# Sequence edits to a minibinder against a tautomerase family protein

## Sequences and site

The target was a tautomerase family protein from Hyphomicrobiales; the sequence shown may be one domain of it.

Target sequence: MICHPTFLGRRDPSSTIIIEITLLAGRSDVQKEALYKDVRGRLAEIGFDPANSIVFLTENRPIDWSFSEAGSVKSVLGM

Starting binder, 71 residues: QSLFKGHFIIEFYGPNSPLFPEVLGISPKDPVFVRVYFNVDSEKELEKQRKKLEKVFGKNAGEVVKERVSQ

Modelled complex:
């Protein structure tokens, strides 16, 4: 697992903000790079130092989501 | 040790943020889960930062989950 905060070494543990994003697969490398840049820029606008921001991205499928007893996102939303 | 040492988890669901639909081309129906870890000194400061973070990630469609990680 490479998403553990201490894996990358800490820049300033008390000031570090970690953004873990899980979404459906299908984005290109270019889209992911744009996401990281945009997230970090917007966080900077509200006071989080870009040097202390860590962004992790995890992709999965509709079957991997279940919000209730009704079933998976795949079955409930027809995805 | 303080009551809020460590990090808090604030979770956001769905592509309600302007960031996600425009940048990634994500369908409004897509599930999105965002967990944000950060340190705060008080519950009041947590609430202030949560509202600021909602401008980036969108409004929480579910419950705001707060966890202390000072153990």
């Amino acid at each position: 697992m490479i998403c553990h905060p201490t894996f990358l070494g800490r820049r300033d543990p008390s000031s570090t903000i970690i953004i873990e994003i899980t979404l459906l697969a299908g984005r290109s490398d270019v889209q992911k790079e744009a996401l990281y840049k945009d997230v970090r820029g917007r966080l900077a606008e509200i006071g989080f130092d870009p040097a202390n921001s860590i962004v992790f991205l995890t992709e999965n499928r509709p079957i991997d989501w279940s919000f209730s007893e009704a079933g998976s996102v795949k079955s409930v939303l027809g995805m | 040790q303080s009551l809020f040492k460590g990090h808090f988890i604030i979770e956001f669901y769905g592509p309600n943020s302007p960031l996600f639909p425009e940048v990634l081309g994500i369908s409004p129906k897509d599930p999105v889960f965002v967990r944000v870890y950060f340190n705060v000194d008080s519950e009041k400061e947590l609430e202030k930062q949560r509202k600021k973070l909602e401008k980036v990630f969108g409004k929480n469609a579910g419950e705001v989950v707060k966890e202390r990680v000072s153990q």

Structures and outcomes alike were computed by a predictive model, not measured, and real binding may differ.

The target's site combined a strand (Ile17 to Leu24), a helix (Gln31 to Ile46) and nearby loop residues, including Phe48, Trp65 and Phe67. It was largely nonpolar, with charges at Arg27, Asp38, Arg42 and Glu20. In the starting model, the binder's second strand paired with the target strand through the backbones of Phe33, Arg35 and Tyr37. Its first helix (Leu19, Phe20, Val23, Leu24) lay against the target helix, and its second helix (Lys52, Leu53, Val56, Phe57) covered Ile46, Phe48 and neighboring residues.

Each trial was compared with the template, meaning the best design up to that point.

## Trial 1: positions 30, 36 and 37

The edits were aspartate 30 to glutamine, valine 36 to phenylalanine and tyrosine 37 to glutamine. Asp30, in a loop, touched target Leu24. On the second strand, Val36 packed against Ile17, while Tyr37 paired with the backbone of Ile18 and hydrogen-bonded to Glu20.

The way we see it, this set was a predicted non-event for binding, and the template was kept. Gln30 still met Leu24, Phe36 added Ile19, and Gln37 kept the backbone pairing but lost the bond to Glu20. The extra nonpolar contact may have offset the lost bond, though the trial could not separate them.

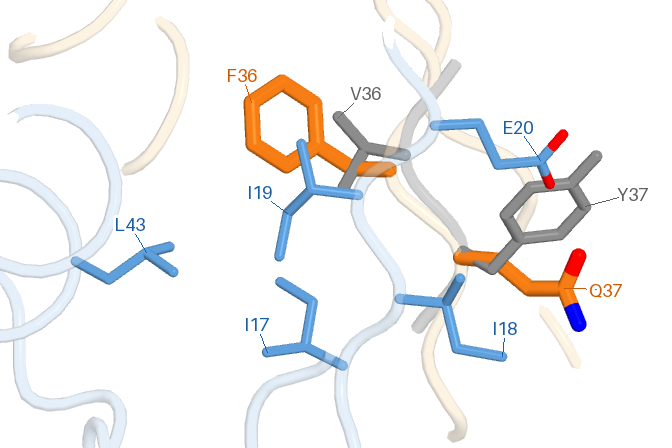
Close-up of tyrosine 37 to glutamine and valine 36 to phenylalanine, with the old side chains in gray, the new ones in orange and target residues Ile17, Ile18, Ile19, Glu20 and Leu43 in blue. Dashes in these pictures mark polar contacts in a single prediction; the description keeps to bonds found in a majority of the models.

## Trial 2: positions 30, 49 and 56

The edits were aspartate 30 to glutamate, glutamine 49 to lysine and valine 56 to isoleucine. Asp30 touched target Leu24, Gln49 only grazed Phe48, and Val56 sat against Arg42 and Ile46 from the second helix.

Entry for this variant: a better binder, as predicted. All three edits entered the template. Glu30 kept Leu24 and formed a salt bridge with Arg27, Lys49 packed against Phe48, and Ile56 reached Leu43 as well. The new pairing of opposite charges at Arg27 probably helped, but the gain belonged to the set.

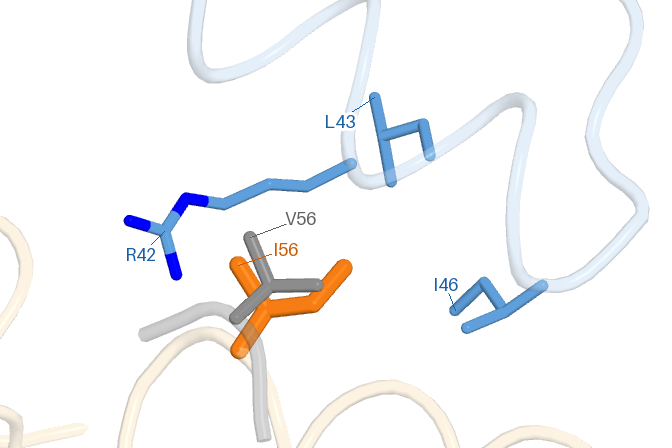
Close-up of valine 56 to isoleucine, with target residues Arg42, Leu43 and Ile46.

## Trial 3: positions 32, 37 and 53

The edits were valine 32 to methionine, tyrosine 37 to proline and leucine 53 to lysine. Val32 packed against target Leu23, Tyr37 held its backbone pairing with Ile18 and its bond to Glu20, and Leu53 covered Phe48.

Here the edits together lowered predicted binding by a wide margin, and the template stood. The model did not settle on a reliable placement, so no new contacts could be read. Proline is a poor fit for a paired strand, which may have contributed.

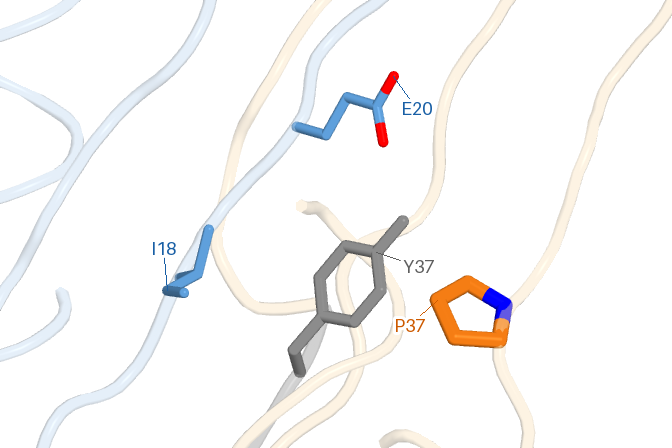
Close-up of tyrosine 37 to proline, the variant laid onto the earlier design's pose, with target residues Ile18 and Glu20.

## Trial 4: positions 29, 38 and 53

The edits were lysine 29 to methionine, phenylalanine 38 to leucine and leucine 53 to serine. Lys29 only grazed target Leu77, Phe38 packed against Ile17, and Leu53 covered Phe48.

Verdict on this set: a predicted loss. The template was unchanged. Met29 gained contact with Leu77, but Leu38 had only marginal contact with Thr16 and Ile17, and Ser53 only marginal contact with Ile46 and Phe48. Serine, small and polar, probably offered too little surface to cover Phe48.

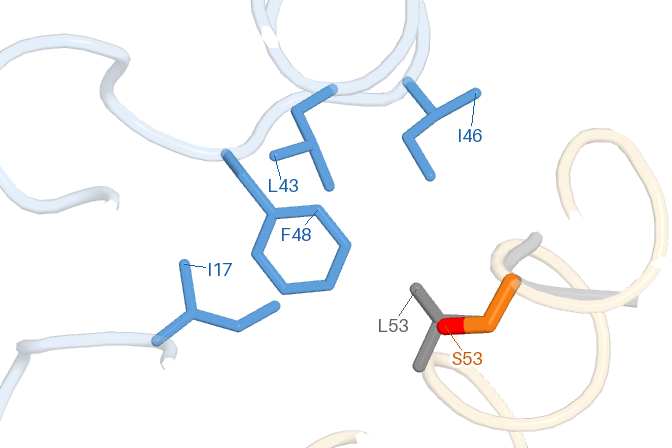
Close-up of leucine 53 to serine, with target residues Ile17, Leu43, Ile46 and Phe48.

## Trial 5: positions 8, 23 and 33

The edits were phenylalanine 8 to tyrosine, valine 23 to isoleucine and phenylalanine 33 to leucine. Phe8 had no steady target contact. Val23 packed against target Ala34, Leu35 and Asp38, and Phe33 paired with the backbone of Thr22 while packing against Trp65.

For this variant, we would expect binding on par with the template's, so nothing was carried forward. Ile23 and Leu33 retained every contact of the residues they replaced. Both swaps exchanged one nonpolar side chain for another, which plausibly explains the small effect.

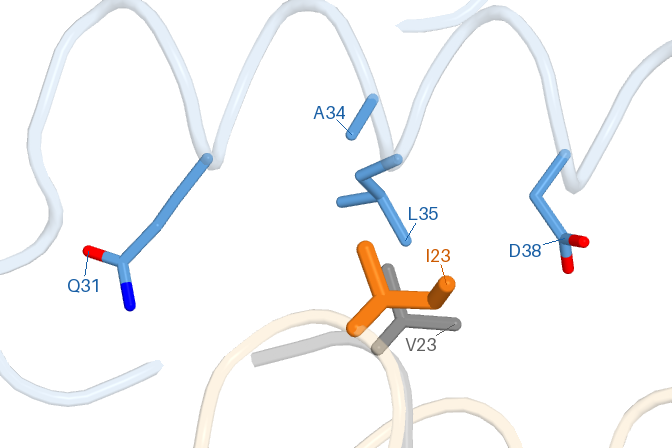
Close-up of valine 23 to isoleucine, with target residues Gln31, Ala34, Leu35 and Asp38.

## Trial 6: positions 22, 24 and 34

The edits were glutamate 22 to tryptophan, leucine 24 to tyrosine and valine 34 to histidine. On the first helix, Glu22 formed a salt bridge with target Arg42, and Leu24 packed against Arg27, Gln31 and Leu35 while its backbone bonded to Gln31. Val34 packed against Ile21.

This set against the target: unfavorable, as modelled. The template remained in place. Trp22 lay on Arg42 without a salt bridge, Tyr24 lost Arg27 and the backbone bond but touched Ala34, and His34 kept Ile21. Losing the negative charge opposite Arg42 was one likely cost.

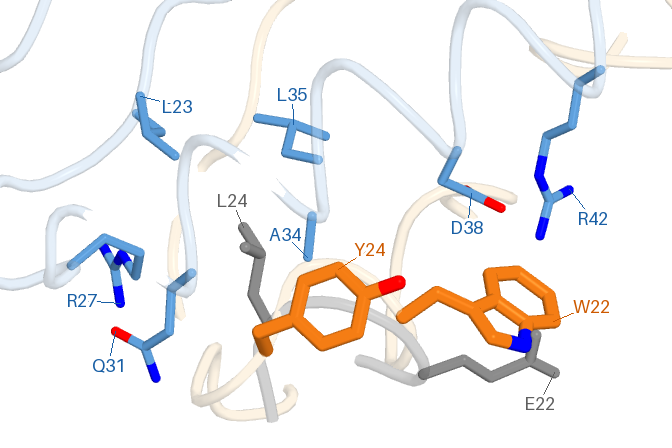
Close-up of leucine 24 to tyrosine and glutamate 22 to tryptophan, with target residues Leu23, Arg27, Gln31, Ala34, Leu35, Asp38 and Arg42.

## Trial 7: positions 31, 33 and 36

The edits were proline 31 to leucine, phenylalanine 33 to leucine and valine 36 to histidine. Pro31 sat among target Leu24, Trp65, Phe67 and Val73. Phe33 paired with Thr22 and packed against Trp65, and Val36 packed against Ile17 and Ile19.

In our reading, this combination was a large predicted loss for binding, and the template was retained. No dependable placement emerged, so the contacts could not explain the result. Leu33 had been tolerated in Trial 5, so suspicion falls on the other two edits; histidine's polarity suits a pair of isoleucines poorly.

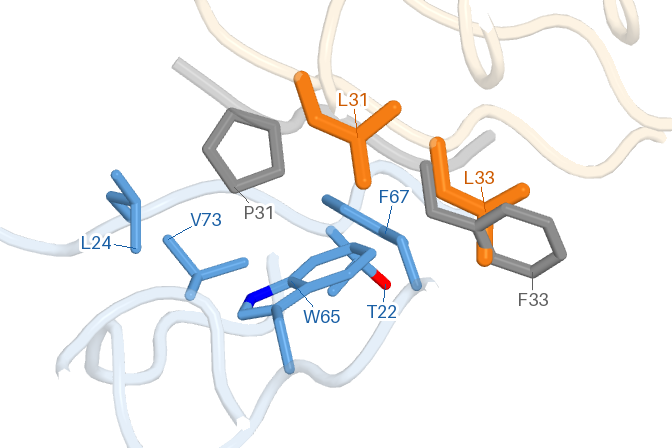
Close-up of proline 31 to leucine and phenylalanine 33 to leucine, with target residues Thr22, Leu24, Trp65, Phe67 and Val73.

## Trial 8: positions 5, 38 and 53

The edits were lysine 5 to methionine, phenylalanine 38 to histidine and leucine 53 to arginine. Lys5 had no steady target contact, Phe38 packed against target Ile17, and Leu53 covered Phe48.

Entry for this variant: a severely impaired binder, by prediction. The template did not change. His38 still met Ile17, and Met5 remained without contact, but Arg53 lost Phe48. Replacing a nonpolar side chain with a charged one there was probably harmful, though the edits were not tested apart.

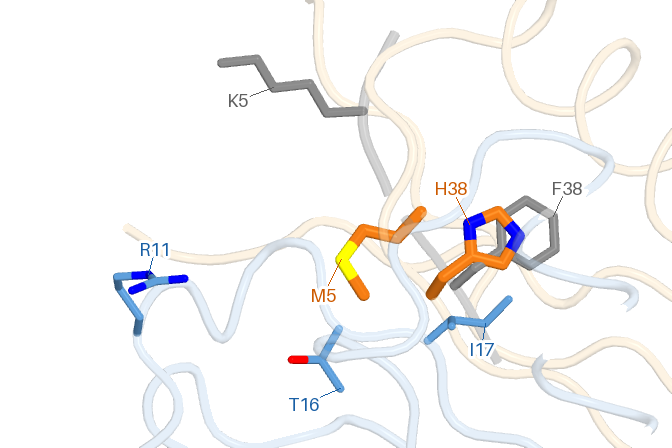
Close-up of phenylalanine 38 to histidine and lysine 5 to methionine, with target residues Arg11, Thr16 and Ile17.

## Trial 9: positions 32, 35 and 36

The edits were valine 32 to glutamine, arginine 35 to tyrosine and valine 36 to isoleucine. Val32 packed against target Leu23, Arg35 paired with the backbone of Glu20, and Val36 packed against Ile17 and Ile19.

Here the set lowered predicted binding, and the template was kept. Tyr35 preserved the pairing and packed against Glu20, and Ile36 matched the contacts of Val36. Gln32 lost Leu23, with only faint contact to Thr22 and Trp65. Its polar side chain was the likeliest weak point.

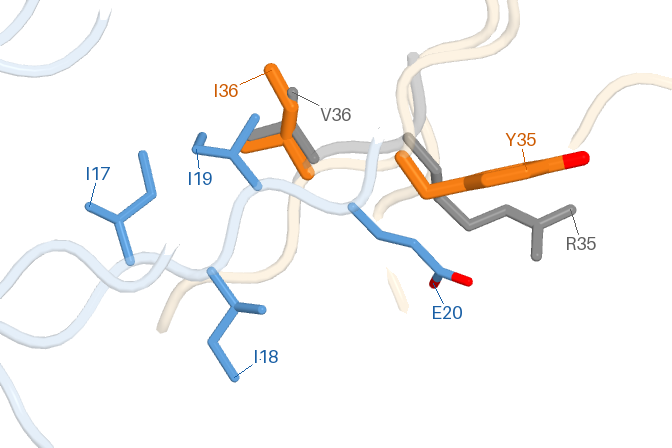
Close-up of valine 36 to isoleucine and arginine 35 to tyrosine, with target residues Ile17, Ile18, Ile19 and Glu20.

## Trial 10: positions 30, 38 and 53

The edits were glutamate 30 to aspartate, phenylalanine 38 to tyrosine and leucine 53 to serine. Glu30 touched target Leu24 and bridged to Arg27, Phe38 packed against Ile17, and Leu53 covered Phe48.

Verdict on this set: loss, as computed. The template stayed the same. Asp30 kept Leu24 but not the salt bridge, Tyr38 kept Ile17, and Ser53 again had only marginal contact with Ile46 and Phe48. Aspartate carries the same charge on a shorter side chain, which may be why Arg27 went unpaired.

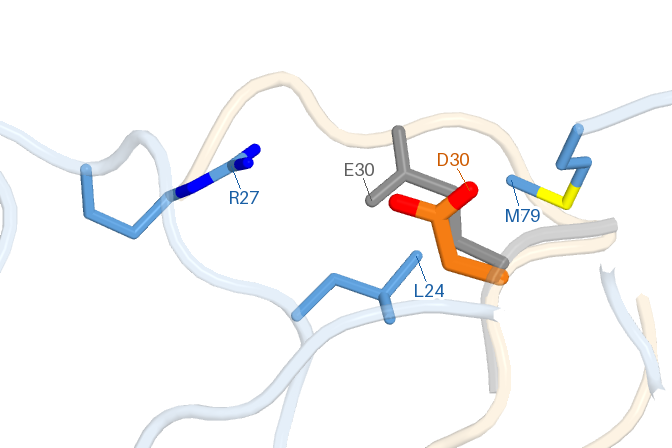
Close-up of glutamate 30 to aspartate, with target residues Leu24, Arg27 and Met79.

## Trial 11: positions 29, 37 and 39

The edits were lysine 29 to arginine, tyrosine 37 to phenylalanine and asparagine 39 to arginine. Lys29 only grazed target Leu77, Tyr37 paired with Ile18 and hydrogen-bonded to Glu20, and Asn39 had slight contact with Ser14.

For this variant, we would expect binding level with the template's, and none of the edits was adopted. Arg29 behaved like Lys29, Phe37 kept the strand pairing without the bond to Glu20, and Arg39 packed against Ser14. The bond to Glu20 may therefore contribute little.

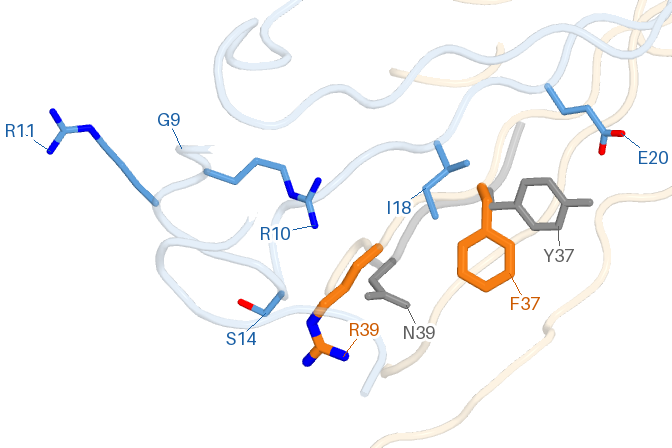
Close-up of tyrosine 37 to phenylalanine and asparagine 39 to arginine, with target residues Gly9, Arg10, Arg11, Ser14, Ile18 and Glu20.

## Trial 12: positions 19, 31 and 52

The edits were leucine 19 to valine, proline 31 to valine and lysine 52 to histidine. Leu19 packed against target Arg42, Pro31 sat among Leu24, Trp65, Phe67 and Val73, and Lys52 packed against Ile46.

This set against the target: strongly unfavorable in the model. The template was retained. Val19 kept Arg42, and His52 kept Ile46 while bonding to its backbone. Val31 lost all four of Pro31's neighbors, and new backbone bonds from Glu30 and Val32 did not compensate. The lost nonpolar contact around position 31 was the likeliest cause.

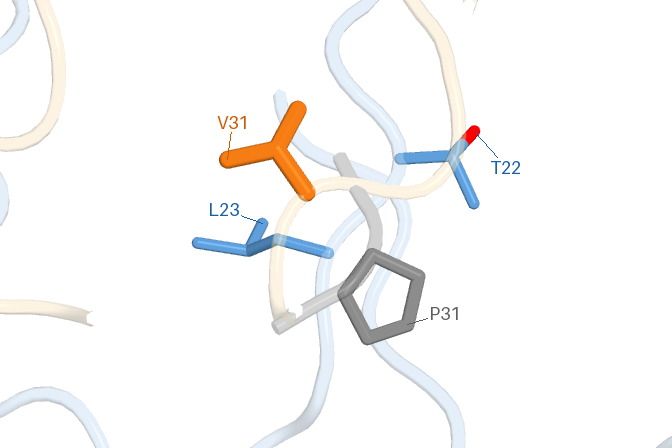
Close-up of proline 31 to valine, the old binder laid onto the new pose, with target residues Thr22 and Leu23.

## Trial 13: positions 10, 33 and 63

The edits were isoleucine 10 to leucine, phenylalanine 33 to leucine and glutamate 63 to leucine. Ile10 and Glu63 had no steady target contact, while Phe33 paired with target Thr22 and packed against Trp65.

The way we see it, this set was a predicted gain for binding, and all three edits joined the template. Leu33 kept both contacts, and positions 10 and 63 still touched nothing steadily. Elsewhere, Lys52 gained Phe48, while Val34 lost Ile21 and Phe38 lost its firm hold on Ile17. These contacts do not explain the improvement.

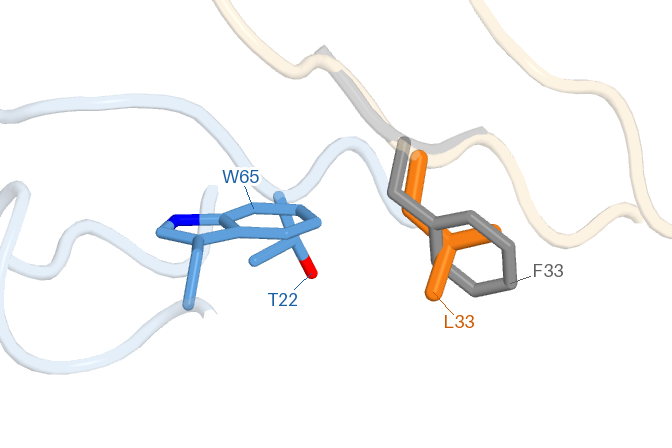
Close-up of phenylalanine 33 to leucine, with target residues Thr22 and Trp65.

## Trial 14: positions 13, 30 and 57

The edits were tyrosine 13 to arginine, glutamate 30 to arginine and phenylalanine 57 to leucine. Tyr13 packed against target Phe67, Glu30 touched Leu24 and Met79 and bridged to Arg27, and Phe57 had slight contact with Ile19 and Val39.

Entry for this variant: a much weaker binder, as predicted. The template was unchanged. Arg13 and Leu57 made no steady contact, and Arg30 kept Leu24 but brought a like charge close to Arg27. That repulsion probably hurt, alongside the contacts lost elsewhere.

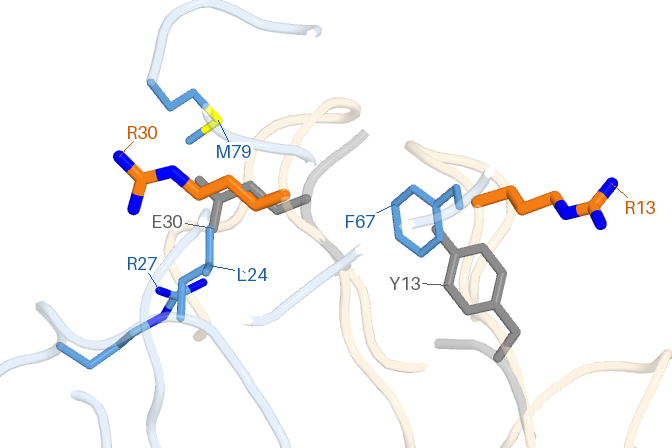
Close-up of glutamate 30 to arginine and tyrosine 13 to arginine, with target residues Leu24, Arg27, Phe67 and Met79.

## Trial 15: positions 22, 34 and 37

The edits were glutamate 22 to tyrosine, valine 34 to tryptophan and tyrosine 37 to glutamine. Glu22 bridged to target Arg42, Val34 lightly touched Ile19, Glu20 and Ile21, and Tyr37 paired with Ile18 and bonded to Glu20.

Here the edits lowered predicted binding, and the template stood. Tyr22 had no steady contact, and Gln37 kept only its contacts with Ile18. Trp34 packed against Ile19, Ile21 and Val39, but the binder's Phe20 lost Ile21 and Leu35. The bulky tryptophan may have displaced it.

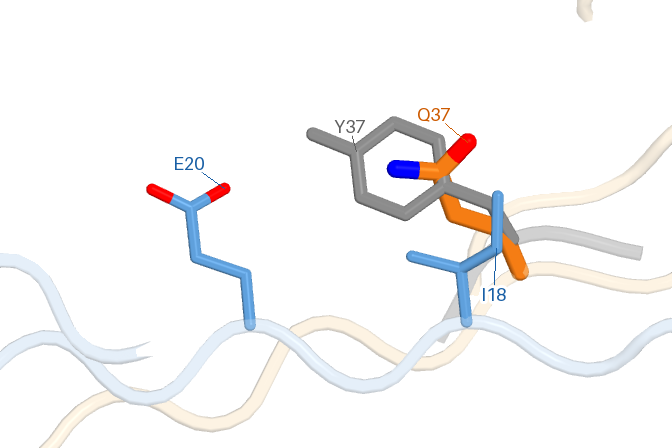
Close-up of tyrosine 37 to glutamine, with target residues Ile18 and Glu20.

## Trial 16: positions 8, 19 and 38

The edits were phenylalanine 8 to tyrosine, leucine 19 to methionine and phenylalanine 38 to valine. Phe8 had no steady target contact, Leu19 packed against target Arg42, and Phe38 only grazed Thr16 and Ile17.

Verdict on this set: a predicted gain. All three edits were carried into the template. Met19 kept Arg42 and added Val39, Val38 packed against Ile17, and Val34 regained Ile21. Tyr8 still touched nothing steadily. The added nonpolar contact at positions 19 and 38 was the likeliest source.

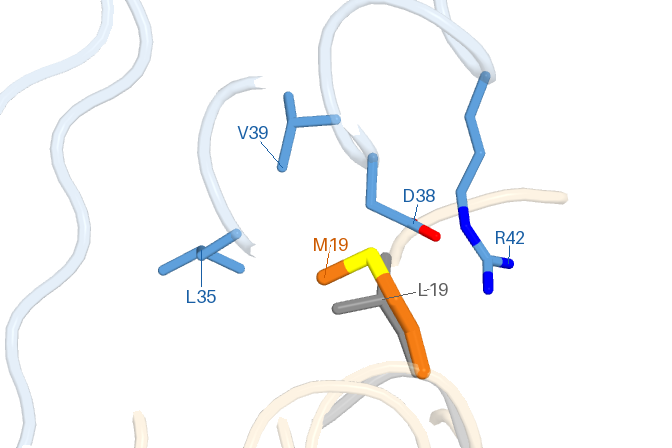
Close-up of leucine 19 to methionine, with target residues Leu35, Asp38, Val39 and Arg42.

## Trial 17: positions 16, 23 and 38

The edits were asparagine 16 to phenylalanine, valine 23 to isoleucine and valine 38 to phenylalanine. Asn16 had no steady target contact, Val23 packed against target Ala34, Leu35 and Asp38, and Val38 packed against Ile17.

For this variant, we would expect binding weaker than the template's, which was therefore kept. Phe16 made no steady contact, and Ile23 matched Val23. Phe38 fell back to grazing Thr16 and Ile17, and Glu22 lost its bridge to Arg42. Phenylalanine seemed to suit position 38 less well than the smaller valine.

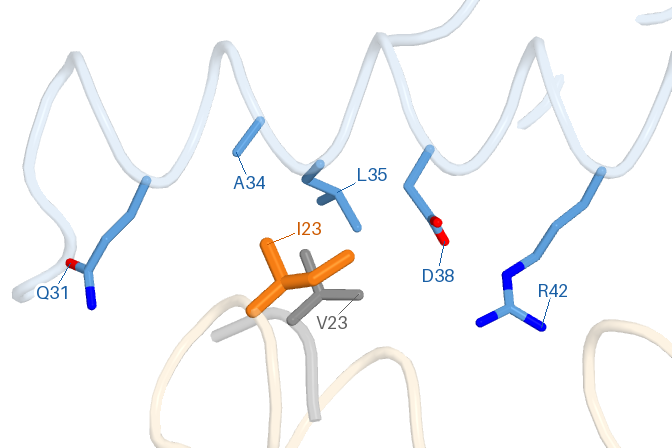
Close-up of valine 23 to isoleucine, with target residues Gln31, Ala34, Leu35, Asp38 and Arg42.

## Final design

The best design was the template from Trial 16, predicted to bind far better than the starting binder. It combined the edits adopted in Trials 2, 13 and 16.

Final binder: QSLFKGHYILEFYGPNSPMFPEVLGISPKEPVLVRVYVNVDSEKELEKKRKKLEKIFGKNAGLVVKERVSQ

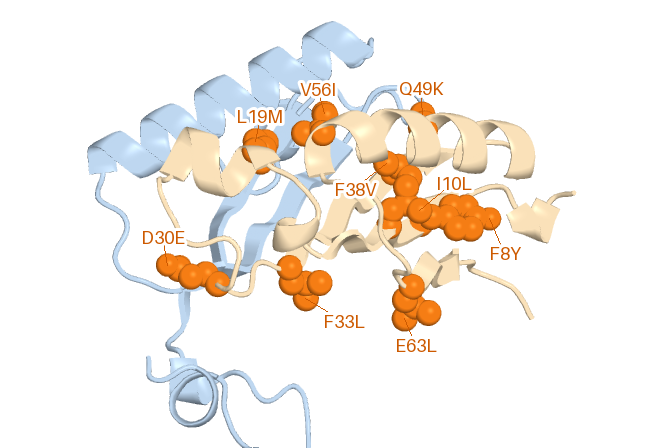
The whole final complex, with the target in pale blue, the binder in pale orange and the side chains that differ from the start as orange spheres.

## What this target wants from a binder

The predictions favored a paired strand along target residues 18 to 22, flanked by two helices with nonpolar faces. On the strand, position 37 tolerated phenylalanine, and glutamine gave mixed results; proline appeared only in a variant with a large loss. Position 33 accepted leucine. Positions 34 and 36 faced isoleucines, and histidine or tryptophan at 34 and histidine at 36 appeared only in losing sets. Valine looked best at 38.

In the loop, glutamate at 30 was favored for its pairing with Arg27; arginine there should be avoided. Proline 31 is best kept, since both replacements accompanied large losses. Position 32 favored valine over glutamine or methionine.

On the first helix, the predictions favored methionine at 19, valine or isoleucine at 23, leucine at 24 and a negative charge at 22 facing Arg42. On the second, leucine 53 should stay nonpolar over Phe48: serine, lysine and arginine each came with a loss. Isoleucine at 56 and lysine at 49 arrived together in a gain.

Most of these lessons come from edits made in groups, so they are leanings rather than isolated effects. The gain that included positions 10 and 63, away from the interface, remains unexplained by contacts.